# Mutating a helical minibinder against an Archaeoglobus ArsR-type protein

The target was an HTH arsR-type domain-containing protein from Archaeoglobus, possibly a single domain of it: MEQGDETDLTKLEEFLKVVSKSGVNLVIFSLEKRPKKFSQIMEETRLNPGIVDRSLKALIELGLVNKSEGRYELTEKGIKALKVIKDILDIVKQNS

The starting design was a 93-residue minibinder: NAKEKLKREAKAFLDILKDLKKIAKEVGEEDEEIREFFEDIDEELEEQAEILRRILRGEEVEDPEKFLQGALFAMDGYVKELKKALKKKRKKQ

Computed backbone of the complex, before any changes:
Amino acid sequence: MEQGDETDLTKLEEFLKVVSKSGVNLVIFSLEKRPKKFSQIMEETRLNPGIVDRSLKALIELGLVNKSEGRYELTEKGIKALKVIKDILDIVKQNS
Amino acid sequence: NAKEKLKREAKAFLDILKDLKKIAKEVGEEDEEIREFFEDIDEELEEQAEILRRILRGEEVEDPEKFLQGALFAMDGYVKELKKALKKKRKKQ
């Protein structure tokens, strides 16, 4: 495995570590259809504000979510990430 | 009367919002996490306050029961975060 491949695998591991957290998953899914206010995300996910806030900050740090004028929305990278997560879920559900 | 019930609920909510903002500012002077959190949601809190004021003025607001349910759910969460921060401050002292 080349040195560049190790760096890419580390980035993948960090990404998966963040998005595999159940709170982060719920938050990213809540933003699929439209931008939302913090309270709307709380209501839809049923998560404590601390968890929602930390999840949103992690998603913003990864470039998956953007905050504008009090609303949160998926970036283009975030939309791609959600599609990947959905595909993984489809694979997991196939043997049920 | 549903309209009068909405006005009473909106008045109570505005009073709680005012107190919440005061407490959040005081706690945020010593707790950076709380300060940043309430700064992050400040625009939403101001929007909520304006909707509540419109209800108090007797103005028509779209789906006011849904708005109040969501706002109350969020408020409960914000109060719990402040209570955690105040408990943490007491342990530090």

The site on the target took in helical residues Phe38, Ser39, Met42, Glu43, Pro49, Gly50, Asp53, Arg54 and Lys57, strand residues Lys67 and Tyr72, and loop residues Lys37, Arg46, Asn48 and Gly70. It thus offered both nonpolar surface and charged side chains, most of the latter positive.

Every structure and effect described here was computed by prediction, and none was measured. Each trial was compared with the working design, the best one up to that point. At first this was the starting sequence, which could not be placed on the target with confidence.

## Trial 1

Asp31Ser, in a binder loop, came with Lys66Glu and Glu81Lys in helix 3, and the predicted interaction with the target was weakened. The mutations removed one negative charge and reversed two other charges. Neither version had a reliable position on the target, so no contact could explain the loss.

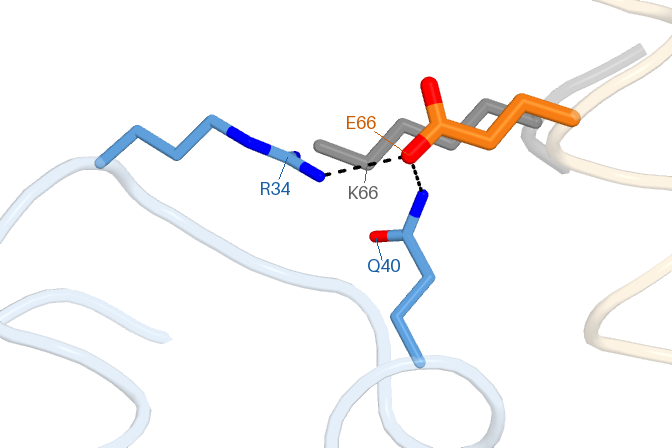
Lys66Glu near target Arg34 and Gln40, with the old binder laid onto the new pose, the old side chain in gray, the new in orange and target residues in blue. Only one of the repeated predictions is pictured each time, with dashes for its possible hydrogen bonds; the text follows the consensus of the predictions, so the two can differ.

## Trial 2

With Glu44Asn in helix 2 and Gly77Val in helix 3, the modelled grip loosened. A carboxylate became a shorter, neutral amide, and a glycine gained a branched side chain. Docking remained uncertain, leaving the cause open.

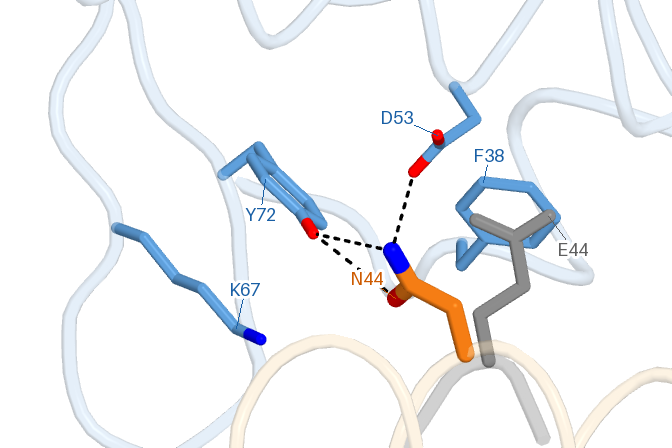
Glu44Asn with target Phe38, Asp53, Lys67 and Tyr72, the old binder laid onto the new pose.

## Trial 3

Asp40Tyr and Glu43Asn in helix 2 were combined with Glu81Met, and according to the prediction the variant bound worse than the working design. All three removed acids, which might be unhelpful against a largely basic site, but there was no trustworthy complex in which to check this.

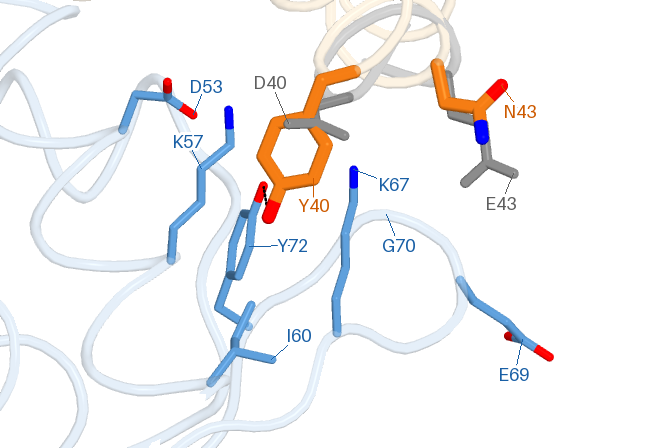
Asp40Tyr and Glu43Asn with target Asp53, Lys57, Lys67 and Tyr72 among the residues drawn.

## Trial 4

In the variant carrying Glu36Thr and Glu44Tyr, the computed interaction was weakened. Two helix 2 glutamates had become neutral hydroxyl-bearing residues. The binder still found no convincing orientation, and the mutations were dropped.

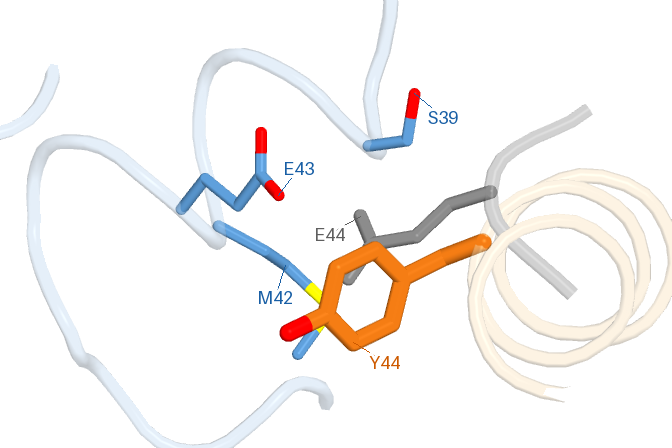
Glu44Tyr beside target Ser39, Met42 and Glu43, the old binder laid onto the new pose.

## Trial 5

Glu44Tyr was tried with Gly77Ala and Glu81His, and the predicted grip loosened. Alanine usually suits a helix better than glycine, but any such benefit did not show, and the placement was too doubtful to interpret. The starting sequence remained the working design.

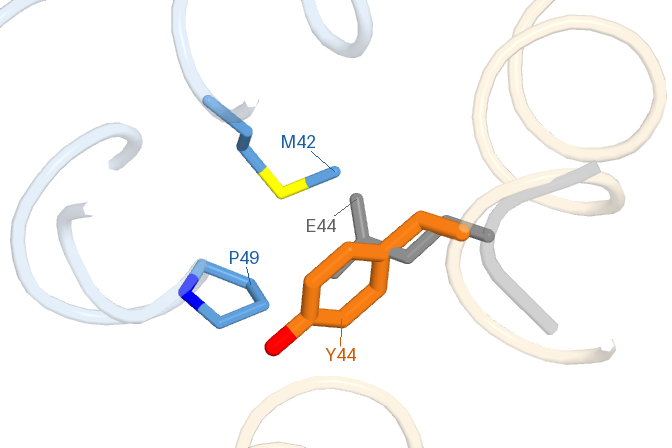
Glu44Tyr near target Met42 and Pro49, the old binder laid onto the new pose.

## Trial 6

Gln48Asp, alone in helix 2, was predicted to bind better than the working design. The binder now took up a confident position, with its Asp48 forming a salt bridge to target Lys37. Glutamine can hydrogen-bond to a lysine but offers no opposite charge, so the new ion pair plausibly helped settle the orientation. Gln48Asp was carried forward.

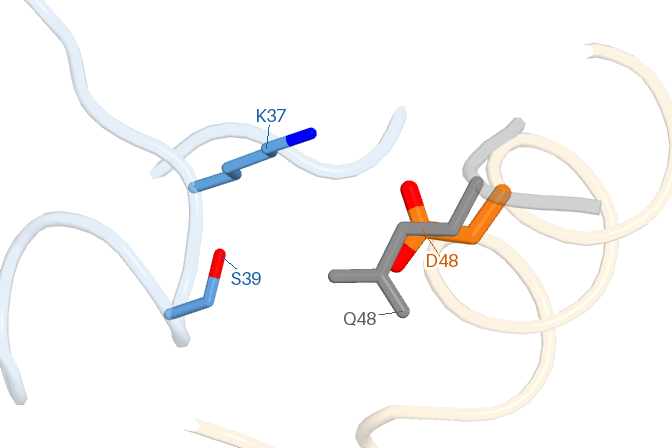
Gln48Asp with target Lys37 and Ser39.

## Trial 7

With Glu33Gln and Phe37Lys in helix 2 and Tyr78Met in helix 3, the predicted interaction was greatly weakened. In the working design, binder Glu33 had paired with target Arg54. Binder Phe37 had rested against target Phe38, Pro49 and Asp53, and binder Tyr78 against target Phe38, Met42 and Pro49.

The variant could no longer be docked reliably. Putting a charge on that mostly nonpolar patch while removing both rings seemed the likely problem, though the mutations were not separated.

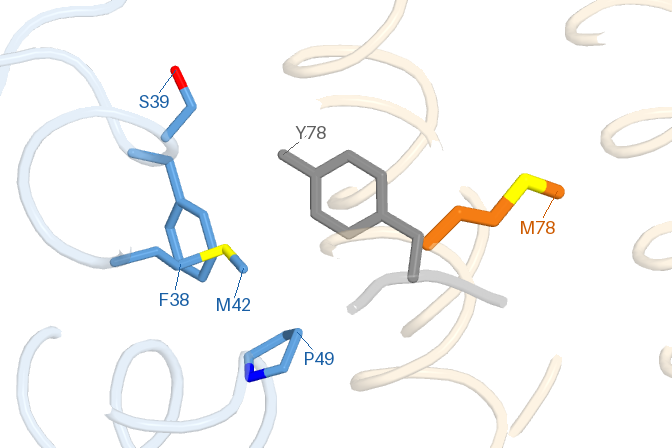
Tyr78Met with target Phe38, Ser39, Met42 and Pro49, the variant laid onto the earlier design's pose.

## Trial 8

With Phe37Leu and Glu81Tyr, the modelled grip tightened greatly. Binder Leu37 kept the phenylalanine's neighbors, target Phe38, Pro49 and Asp53. Binder Glu81 had touched only target Pro49, whereas Tyr81 spread across target Asn48, Pro49 and Gly50. Elsewhere, binder Asp40 came up against target Asp53, and binder Phe73 left target Arg46.

Proline and glycine present a surface well suited to a flat ring, and the smaller leucine may have let helix 2 seat more closely. Neither mutation could be credited alone, and both entered the working design.

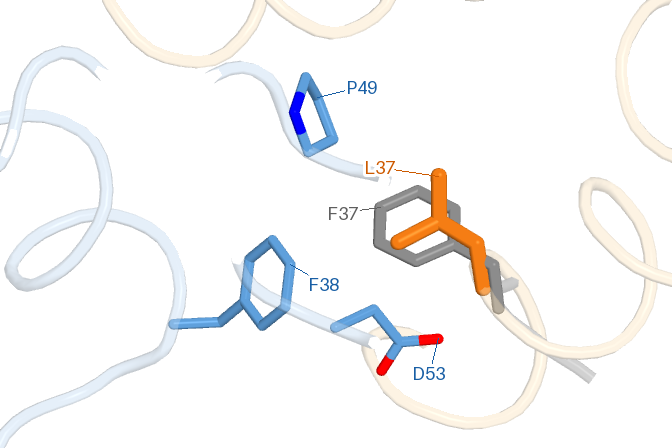
Phe37Leu against target Phe38, Pro49 and Asp53.

## Trial 9

According to the prediction, Asp48Tyr bound worse than the working design. The binder's tyrosine lay against target Ser39 and hydrogen-bonded to it, but the salt bridge to target Lys37 was gone. Aspartate had now outperformed both glutamine and tyrosine in single substitutions, suggesting that charge mattered more here than extra contact surface. Asp48 stayed.

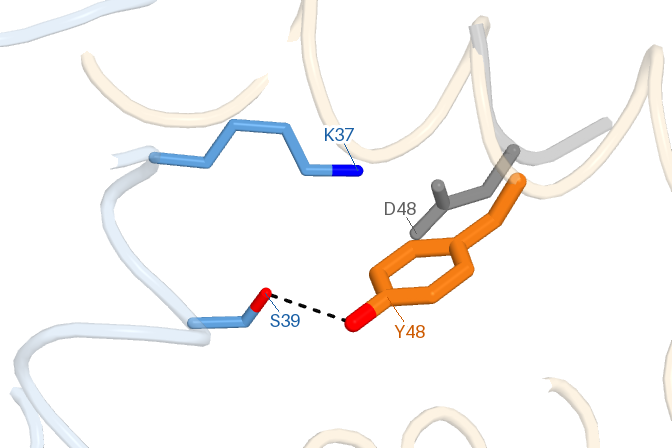
Asp48Tyr with target Lys37 and Ser39.

## Trial 10

In the variant with Leu37Phe, Glu50Arg and Tyr81Lys, the computed interaction was much weakened. Binder Phe37 met the same target residues as leucine had, and helix 2 position 50 made no lasting contact in either form. Binder Lys81 reached only target Pro49, giving up Asn48 and Gly50.

Binder Asp40 also drew away from target Asp53, and binder Tyr78 from target Pro49. New contacts of binder Phe73 with target Arg46 and binder Ala74 with target Ser39 did not compensate. The loss of the ring at 81 and the return of bulk at 37 could both have contributed.

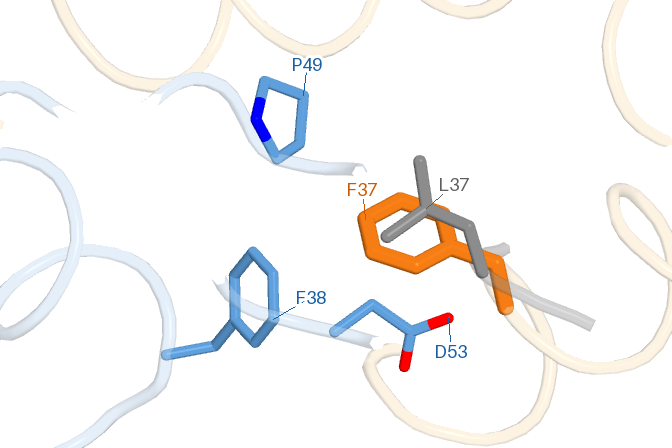
Leu37Phe against target Phe38, Pro49 and Asp53.

## Trial 11

Glu33Gln, Leu37Phe and Glu44Asp together loosened the predicted grip greatly. Binder Gln33 lost the bridge to target Arg54, while Phe37 again kept the same partners. Binder Glu44 had lain along target Lys37 and Phe38, hydrogen-bonding to the backbone of Phe38 and Ser39 and to the Ser39 side chain. The shorter Asp44 kept those bonds but no longer rested on Phe38.

Binder Glu36 and Asp40 both lost their bridges to target Lys57, and Asp40 left target Asp53. Binder Glu47 gained a bridge to target Lys37, and binder Phe73 and Ala74 picked up target Arg46 and Met42, respectively. Asp40 had now withdrawn both times Phe37 returned, hinting that the ring held this part of helix 2 away from the target.

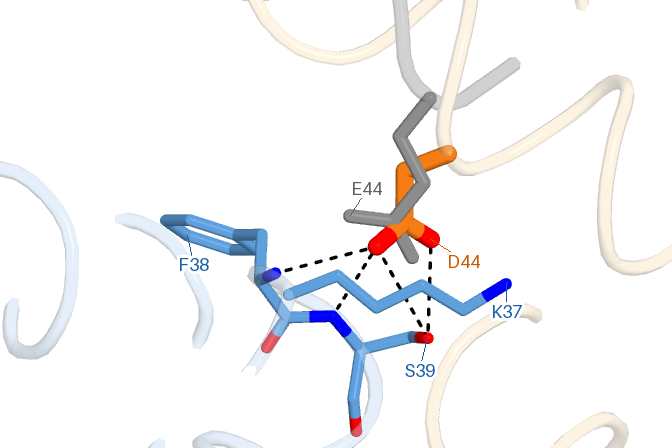
Glu44Asp with target Lys37, Phe38 and Ser39.

## Trial 12

Ala12Lys and Asp15Lys in helix 1, together with Phe73Tyr in helix 3, were predicted to bind better than the working design. Neither helix 1 position engaged the target consistently, before or after. Binder Phe73 had lain against target Met42 and Glu43, while Tyr73 lay against Glu43 and Arg46, charged neighbors compatible with its more polar ring.

Binder Ala74 gained contact with target Ser39. Binder Glu43 lost its contacts with target Glu69 and Gly70, and binder Glu47 its bridge to target Arg71. This mixed exchange did not clearly explain the gain. All three mutations were carried forward.

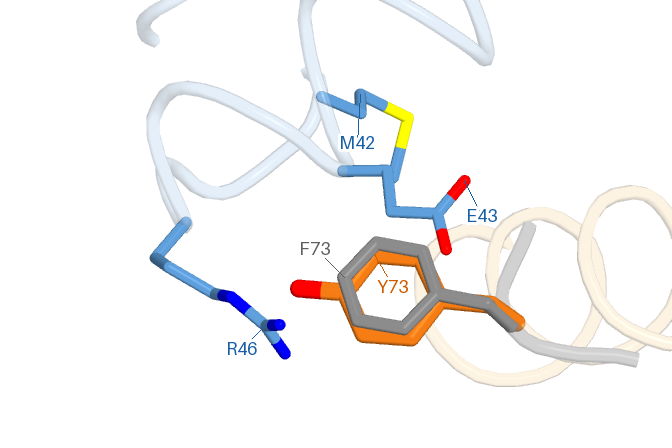
Phe73Tyr with target Met42, Glu43 and Arg46.

## Trial 13

With Glu33Trp, Leu37His and Tyr73His, the modelled interaction was greatly weakened. The pose became unreliable, so none of the former contacts could be confirmed, including the bridge from binder position 33 to target Arg54. As in trial 7, a polar residue had been put where binder position 37 met target Phe38 and Pro49. That was a reasonable suspect, but the bulky tryptophan or the other histidine could also have been responsible.

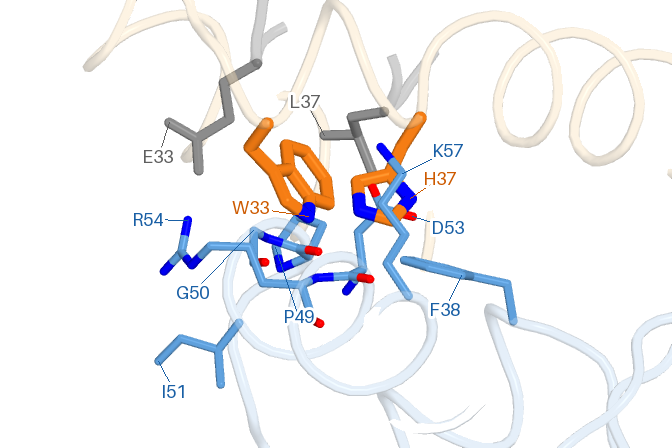
Leu37His and Glu33Trp with target Phe38, Pro49, Asp53 and Arg54 among the residues drawn, the variant laid onto the earlier design's pose.

## Trial 14

Asp40Gln, Tyr73Leu and Ala74Val loosened the computed grip. Binder Asp40 had sat close to the like charge of target Asp53, but it had also bridged to target Lys57 and made a backbone hydrogen bond with target Lys67. Gln40 exchanged all this for a hydrogen bond to target Tyr72.

Binder Leu73 kept target Arg46 but lost Glu43, while binder Val74 extended from target Ser39 onto Met42 and Glu43. Binder Tyr81 slipped off target Asn48, binder Glu33 approached the like-charged target Asp53, and binder Glu47 paired with target Lys37. The partners of Asp40 may have been worth its awkward neighbor, though this trial did not isolate it.

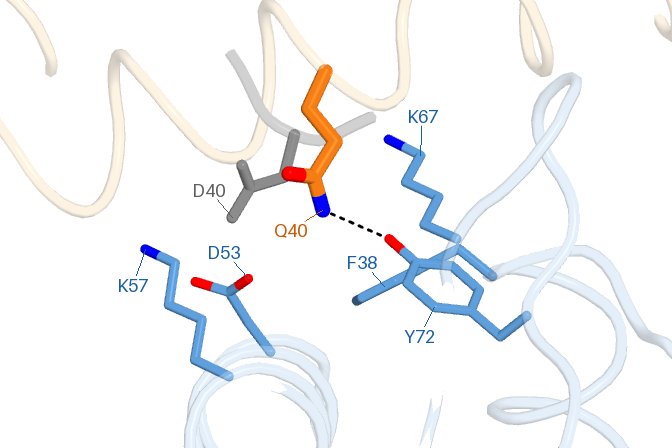
Asp40Gln with target Phe38, Asp53, Lys57, Lys67 and Tyr72.

## Trial 15

According to the prediction, the variant with Glu36Lys and Glu44Ser bound far worse than the working design. Binder Glu36 had bridged to target Lys57, which the like-charged Lys36 only grazed. Binder Ser44 scarcely reached target Lys37, Phe38 and Ser39, and the glutamate's hydrogen bonds disappeared.

Those residues lie at the start of a target helix, where exposed backbone amides welcome a carboxylate, and serine was probably too short to stand in. New hydrogen bonds from binder Glu43 to the backbone of target Gly70 and from binder Asp48 to target Ser39 did not offset the combined loss.

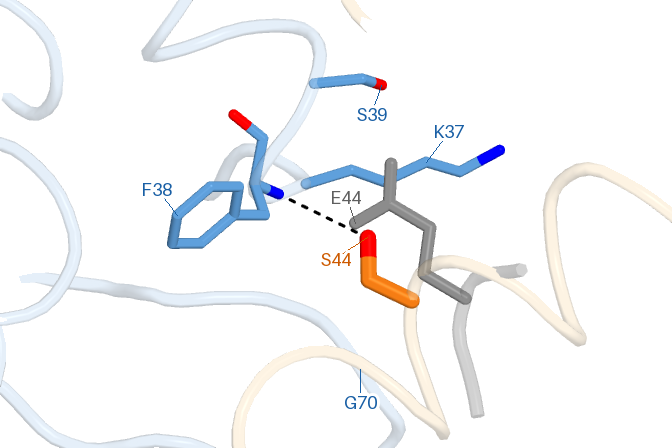
Glu44Ser with target Lys37, Phe38, Ser39 and Gly70.

## Trial 16

In the Glu33Arg variant, the predicted interaction was essentially preserved. The salt bridge to target Arg54 gave way to the binder's arginine lying against it, despite their like charges. Arginines can stack, which may have compensated, or the bridge may simply have been worth little. Either way, the large losses in trials 7, 11 and 13 were hard to blame on that bridge alone. Glu33 was retained.

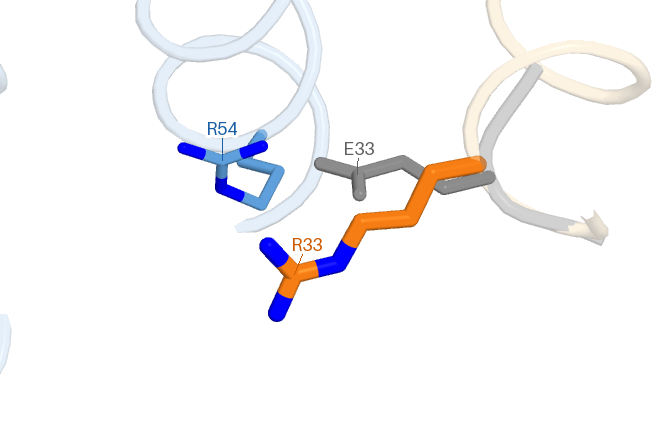
Glu33Arg beside target Arg54.

## Trial 17

With Tyr73Phe, the modelled grip neither tightened nor loosened appreciably. Binder Phe73 kept contact with target Glu43 and lost Arg46. The hydroxyl therefore seemed dispensable, and the gain in trial 12 may have owed more to the helix 1 lysines, by a route the contacts did not reveal. Tyr73 stayed.

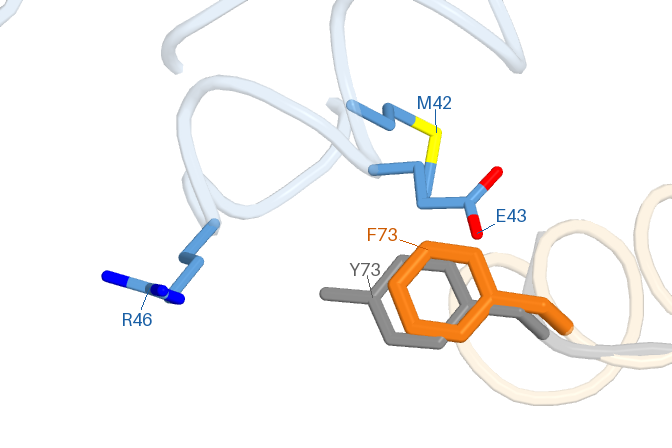
Tyr73Phe with target Met42, Glu43 and Arg46.

## The final design

The best design overall came from trial 12: NAKEKLKREAKKFLKILKDLKKIAKEVGEEDEEIRELFEDIDEELEEDAEILRRILRGEEVEDPEKFLQGALYAMDGYVKYLKKALKKKRKKQ

It carried Ala12Lys, Asp15Lys, Phe37Leu, Gln48Asp, Phe73Tyr and Glu81Tyr. It was predicted to bind far better than the start, through a confidently modelled interface on helices 2 and 3.

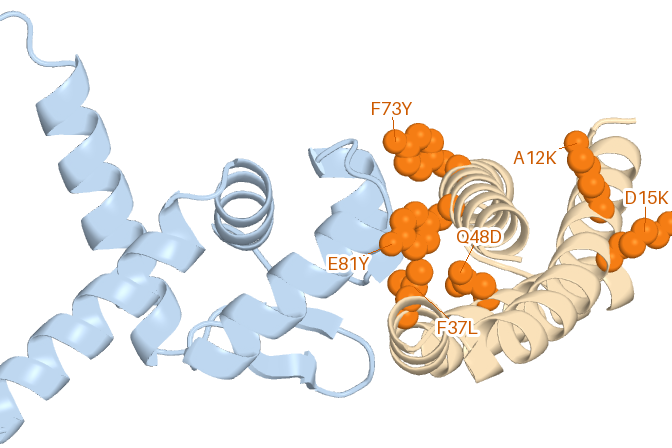
The final complex, with the target in pale blue, the binder in pale orange and side chains that differ from the start as orange spheres.

## What this target wants

The predictions favored a nonpolar center, with binder Leu37, Ile41 and Tyr78 covering target Phe38, and Leu37 and Tyr78 also reaching Pro49. Binder Tyr81 extended this over target Asn48, Pro49 and Gly50. The evidence pointed to a modest aliphatic residue at 37 and rings at 78 and 81, although it came from combined mutations.

Around that center, the predictions favored acids along helix 2. Binder Asp48, facing target Lys37, had the clearest support. Binder Glu44 supplied a carboxylate long enough both to bond at target Phe38 and Ser39 and to lie against Phe38, while binder Glu36 and Asp40 paired with target Lys57. Binder position 33 accepted glutamate or arginine, and position 73 either tyrosine or phenylalanine, beside a small Ala74 at target Ser39.

On these predictions, the things to avoid were polar residues or a return to phenylalanine at binder position 37, shortening Glu44, removing the charge at 48, and giving up the acids facing target Lys57.